# Nanobody substitutions against a YchJ-like protein

The starting design was a 124-residue nanobody (VHH), modelled against a YchJ-like middle NTF2-like domain-containing protein from Gammaproteobacteria, possibly a single domain of it.

Target sequence: MLCFCKSGESFSNCCEALLSGKTQADTCEQLMRSRYSAFAVGNAAYLLTTSSTNLAKTLTEQELIETCDTFSFVHLDVLNHQQDTVEFIAHLLLGDQHHQIHERSHFIKQSGNWKYDTGQLSDTPIIKLSRNDACPCQSGKKFKKCHSV

Starting nanobody: QVQLQQSGGGLVQAGGSLRLSCAASGRNFILSRIGWFRQAPGKEREFVGGIFWPAGRTTYADSVRGRFTISRDDAKATVYLQMNSLKPEDTAVYYCATPEGFGFGVYSLNADIWGQGTQVTVSS

Numbering is sequential along each chain, not by an antibody scheme. All structures and effects on binding here were computed, not measured.

The binder used all three CDRs. In CDR1, Ile30 and Leu31 met the target's His99, and Leu31 also reached Phe71 and Ile101. The binder's Arg33, Phe52 and Arg57 faced the target helix carrying Glu63, Glu66 and Thr67. CDR3 ran beside the target's Gly119 and Gln120 and set its Phe102 against Phe39, Phe73 and Ile101.

Each variant was compared with the parent sequence, the best design up to that point.

## 1. N28L

With N28L, the parent sequence was predicted to remain the better binder. Asn28, in CDR1, had only grazed the target's Thr124, and the leucine variant could not be placed reliably. A greasy side chain may suit this polar loop poorly, but so faint a contact explains little.

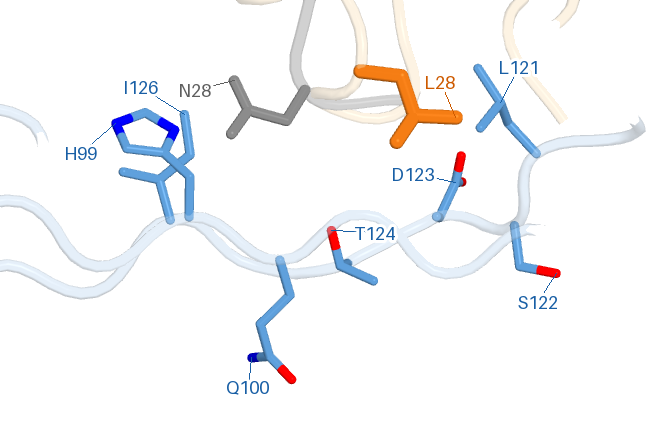
N28L near the target's Asp123, Thr124 and Ile126, with the old side chain in gray, the new one in orange and target residues in blue. The close-ups each come from a single predicted structure, whose polar contacts are dashed; a bond that most other predictions lack is treated as absent in the text.

## 2. Y107R

With Y107R, the binder likely ranked above the parent, and the substitution was kept. Tyr107, in CDR3, had brushed the target's Glu63, and arginine lightly touched both Glu63 and Thr58. The binder's Phe52 also reached the target's Thr70. A positive charge plausibly suited the acidic helix, although no salt bridge from Arg107 appeared in this model.

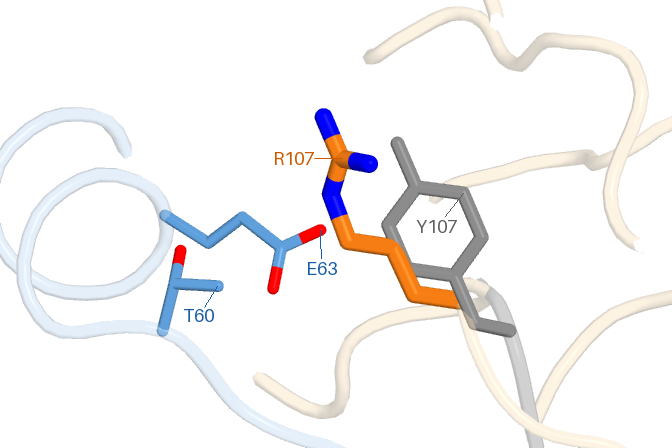
Y107R beside the target's Thr60 and Glu63.

## 3. R33I/G101H

In the R33I/G101H variant, the predicted interaction was greatly weakened, and no dependable pose emerged. The binder's Arg33 had formed a salt bridge with the target's Glu66 and hydrogen bonds to Thr67 and the Glu63 backbone. Its Gly101 had lain close to the target's Glu103, Tyr116, Gly119 and Leu121. Isoleucine cannot make those polar bonds and histidine may have crowded the strands, but the effects could not be separated.

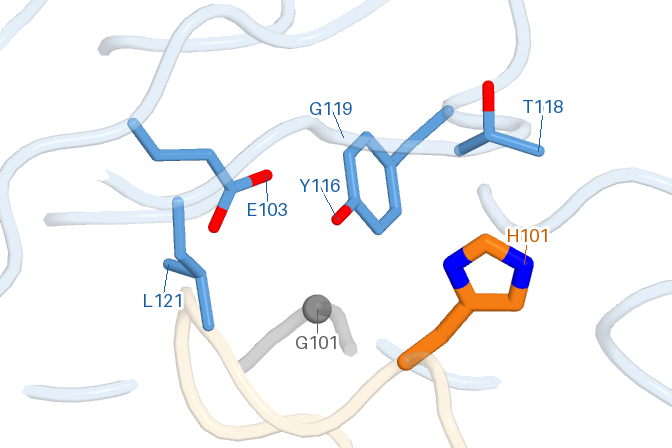
G101H among the target's Glu103, Tyr116, Gly119 and Leu121.

## 4. G105Y/R107K

G105Y/R107K left the parent as the better predicted binder. These CDR3 positions had lightly touched the target around Thr58 and Glu63, and neither new residue held a lasting contact. The binder's Phe104 moved from the target's Leu55, Tyr116 and Thr118 to Phe39 and Thr67. Lysine retained the charge, so the cause may have been the loss of glycine's flexibility, of arginine's reach, or of both.

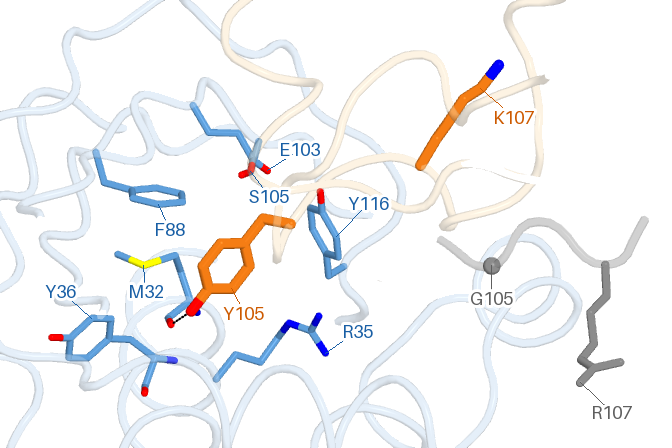
G105Y/R107K, with the old binder laid onto the new pose and target residues including Arg35, Tyr36, Phe88 and Tyr116.

## 5. L31T/A55T

L31T/A55T was predicted to rank above the parent, and both substitutions were carried forward. In CDR1, Thr31 kept leucine's contacts with the target's Phe71, His99 and Ile101, so a smaller, partly polar residue apparently sufficed. In CDR2, Thr55 only skimmed the target's Glu66 and Thr70, as alanine had. The binder's Arg27 gained a backbone hydrogen bond to the target's Asp123, while its Phe52 left Thr67. Neither substitution could be credited alone.

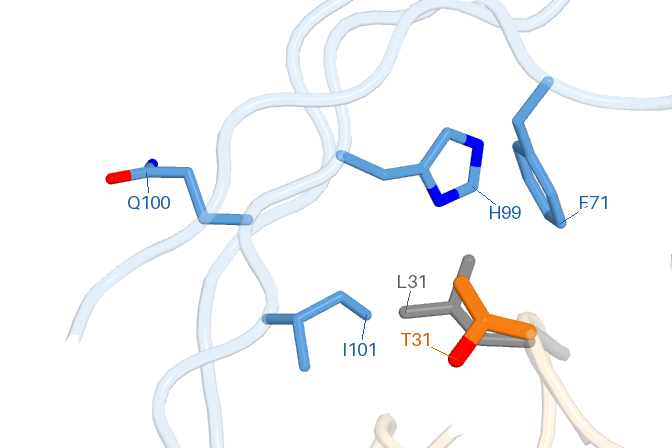
L31T against the target's Phe71, His99 and Ile101.

## 6. R33N

In the R33N variant, the modelled interaction was roughly preserved, and the parent was retained. The shorter, neutral asparagine lost arginine's bonds to the target's Glu63, Glu66 and Thr67. New contacts may have compensated: the binder's Arg27 met the target's Ile126, Ile30 met His99, and Glu100 paired backbones with Leu121. Arg33 thus looked dispensable, suggesting that variant 3 suffered from isoleucine itself or from G101H.

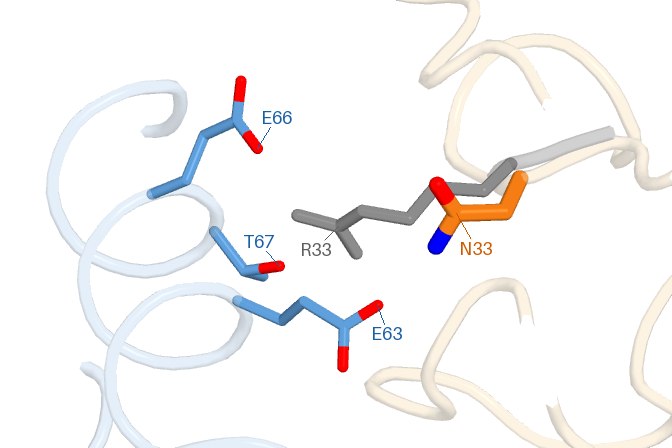
R33N facing the target's Glu63, Glu66 and Thr67.

## 7. I30T/E100D

With I30T/E100D, the parent was outperformed in predicted binding, and the pair was adopted. Thr30 rested on the target's Ile126, as isoleucine had. Glu100 had leaned on the target's Gly119 and Gln120, whereas Asp100 paired backbones with Gln120 and Leu121 and also hydrogen-bonded to the Leu121 backbone through its side chain. The binder's Asn28 gained a backbone bond to the target's Asp123. The shorter acid may have let CDR3 settle against the strand, though it was not tested alone.

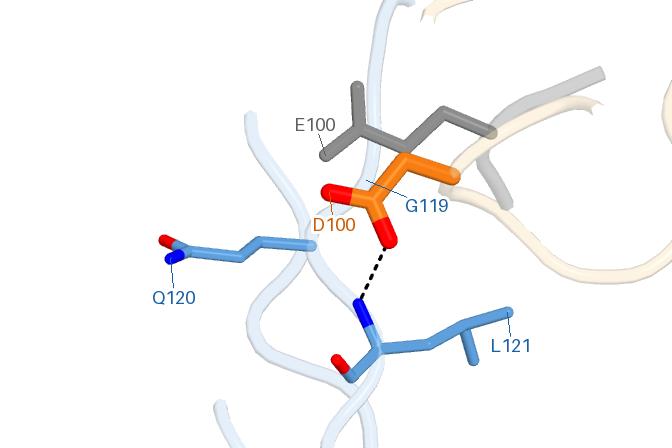
E100D alongside the target's Gly119, Gln120 and Leu121.

## 8. F52H

With F52H, the binder likely ranked far below the parent. Histidine kept this CDR2 position's contacts with the target's Glu66 and Thr70 and even added a hydrogen bond to Glu66, while the binder's Asn28 lost its bond to Asp123. These changes hardly explain so large a drop. Possibly the larger, nonpolar phenyl ring covered the helix better.

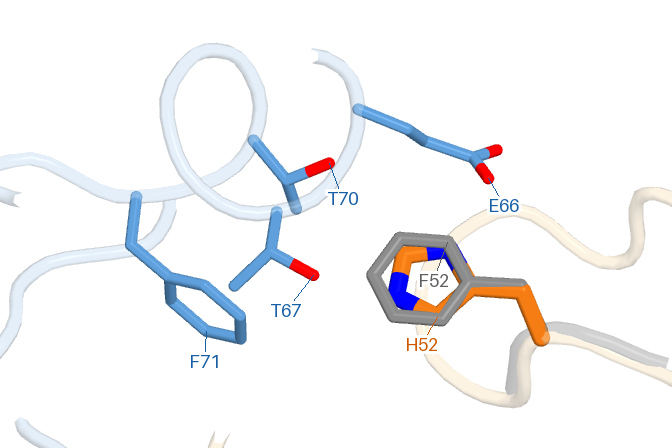
F52H next to the target's Glu66, Thr67, Thr70 and Phe71.

## 9. F102N/F104Y

In the F102N/F104Y variant, the computed interaction was much weaker. The binder's Phe102 had nestled among the target's Phe39, Thr67, Phe73, Leu92 and Ile101, and asparagine traded these for hydrogen bonds with Glu103 and Tyr116. Tyr104 lay on the target's Phe39 and Thr67 instead of Leu55, Tyr116 and Thr118, and the binder's Asp100 lost its backbone pairing. Removing a ring from a largely hydrophobic pocket was the likeliest cost, although the tyrosine may have contributed.

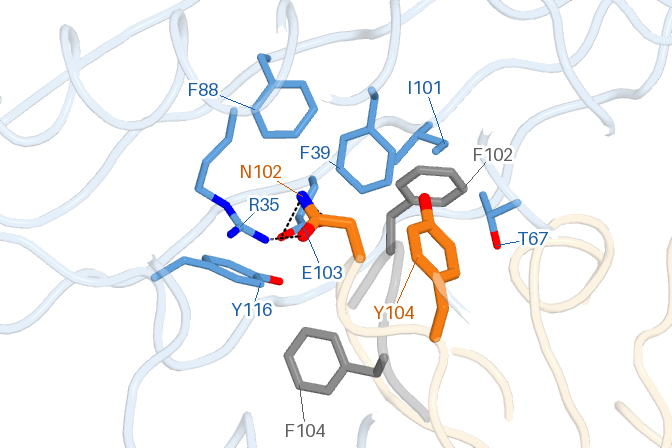
F102N/F104Y with the target's Phe39, Thr67, Ile101, Glu103 and Tyr116.

## 10. T58A

T58A was predicted to outperform the parent and was carried forward. Neither threonine nor alanine at this CDR2 position consistently touched the target, so the benefit was presumably indirect. The binder's Phe52 regained the target's Thr67, Arg107 settled against the target's own Thr58, and Ser108 met its Lys57. The binder's Arg57 stopped packing against Glu66.

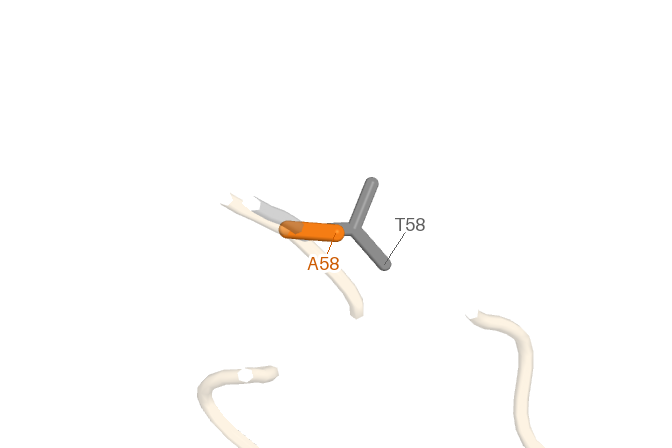
T58A, with no target residue close enough to be drawn.

## 11. F52L/F104G

F52L/F104G likely ranked far below the parent as a binder. Leu52 kept the target's Glu66 but lost Thr67 and Thr70. Gly104 only grazed the target's Leu55, Leu59 and Tyr116, where phenylalanine had covered Leu55, Tyr116 and Thr118. The binder's Arg27 and Asn28 left the target's Ile126 and Leu121, and its Arg33 lost the Glu66 salt bridge. With two rings removed together, this variant could not show which mattered.

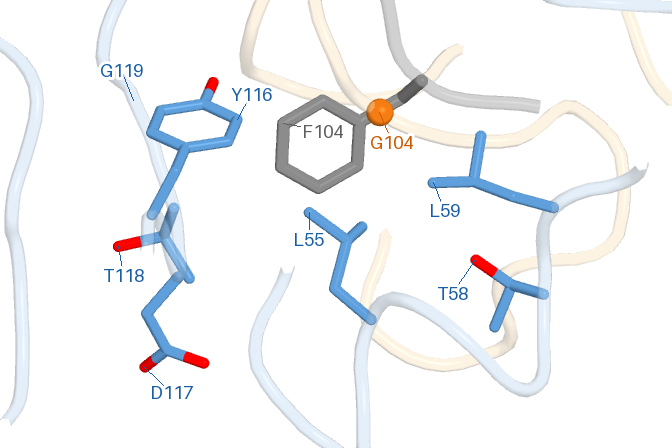
F104G near the target's Leu55, Leu59, Tyr116 and Thr118.

## 12. F52L

With F52L alone, the predicted interaction was greatly weakened. Leucine touched the target's Glu63 instead of Glu66, Thr67 and Thr70, and CDR1 again let go of Ile126 and Leu121. This substitution was therefore enough to account for a drop like that of variant 11. Since histidine had also fared badly, the position seemed to need a broad, flat, nonpolar ring, with neither aromaticity nor hydrophobicity sufficient alone.

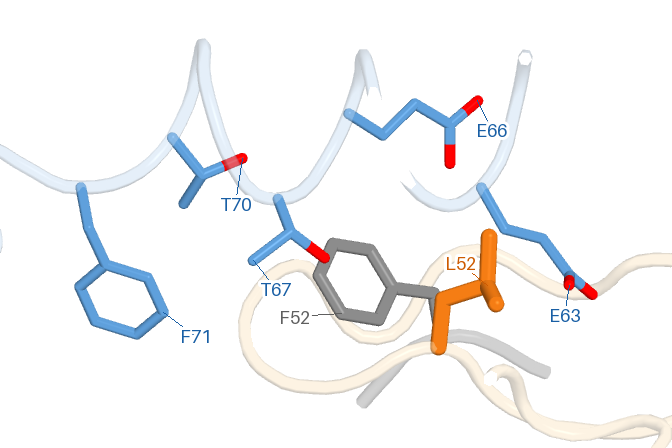
F52L by the target's Glu63, Glu66, Thr67 and Thr70.

## 13. R27I

Against R27I, the parent was by far the better predicted binder. Arg27, in CDR1, had lain against the target's Ile126, whereas isoleucine only brushed Asp123. The binder also lost Asn28's contact with the target's Leu121 and backbone bonds from Asp100 to Gln120 and from Gly105 to Thr58. Arginine's length and charge may have suited this loop, with its acidic Asp123, and helped steady the whole pose.

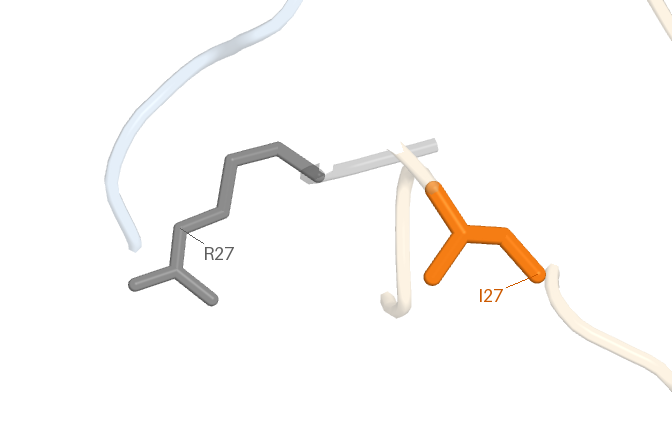
R27I, with the old binder laid onto the new pose and no target residue near enough to be drawn.

## 14. F52L/S108N

With F52L/S108N, the binder was expected to rank well below the parent, by a large margin. Leu52 again shifted to the target's Glu63, and Asn108, in CDR3, touched the target's Thr58 where serine had touched Lys57. The binder's Arg27 left Ile126 and its Thr31 left Ile101. Asparagine evidently did not rescue F52L, and its own effect remained unknown.

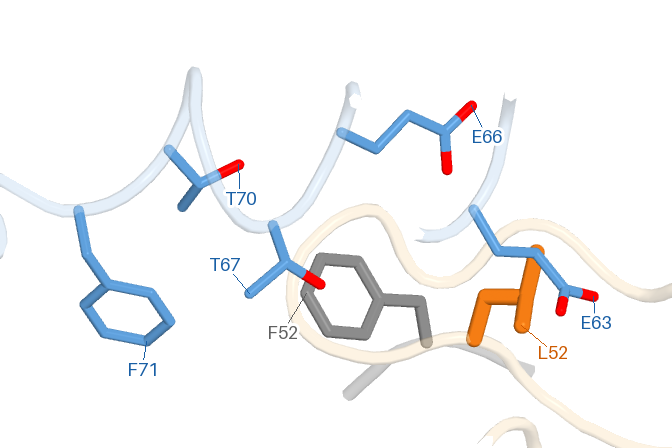
F52L, from the F52L/S108N variant, near the target's Glu63, Glu66, Thr67 and Thr70.

## 15. F104A

In the F104A variant, the predicted interaction was largely preserved, and the parent stayed in place. Alanine gave up the ring's packing against the target's Leu55, Tyr116 and Thr118 and only skimmed Leu55, Thr58 and Leu59, while the binder's Arg107 pressed against Glu63. Phe104 apparently contributed little on balance, which pointed further toward F102N in variant 9 and F52L in variant 11.

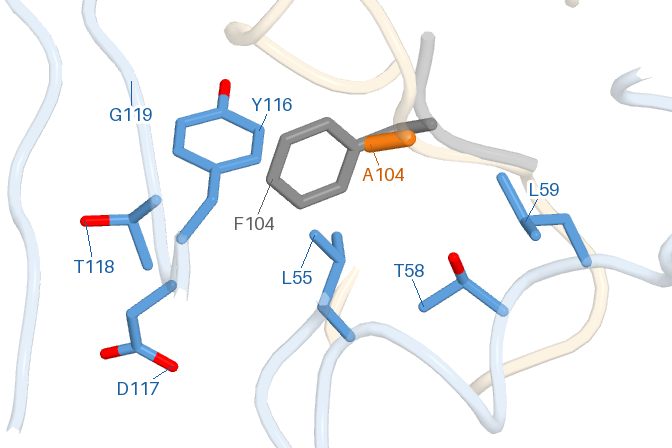
F104A near the target's Leu55, Thr58, Leu59 and Tyr116.

## The final design and the target's preferences

The best design was variant 10, carrying I30T/L31T/A55T/T58A/E100D/Y107R. It was predicted to bind far better than the starting design, with a confidently modelled interface.

Final nanobody: QVQLQQSGGGLVQAGGSLRLSCAASGRNFTTSRIGWFRQAPGKEREFVGGIFWPTGRATYADSVRGRFTISRDDAKATVYLQMNSLKPEDTAVYYCATPDGFGFGVRSLNADIWGQGTQVTVSS

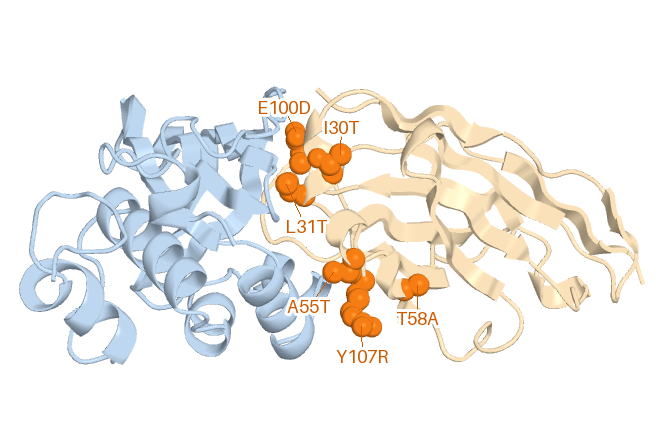
The final complex, with the target in pale blue, the binder in pale orange and side chains that differ from the start as orange spheres.

The predictions favored phenylalanine at binder position 52, across the target's Glu66, Thr67 and Thr70, and, on less direct evidence, at 102, in the pocket around Phe39, Phe73, Leu92 and Ile101. They favored arginine at binder position 27, against the target's Ile126, and at 107, which in the final model formed a salt bridge with Glu63. The binder's Asp100 bonded to the target's Gln120–Leu121 backbone, and its residues 105 to 107 bonded through their backbones to the target's Thr58.

Small residues were favored nearby on the binder: alanine at 58 and, though introduced only in paired substitutions, threonine at 30, 31 and 55. The binder's Arg33 and Phe104 looked important, yet could give way to asparagine and alanine respectively.

The predictions argued against histidine or leucine at binder position 52 and against aliphatic replacements at 27 or 28. More tentatively, they disfavored a polar residue at 102 and bulky side chains in place of Gly101 or Gly105.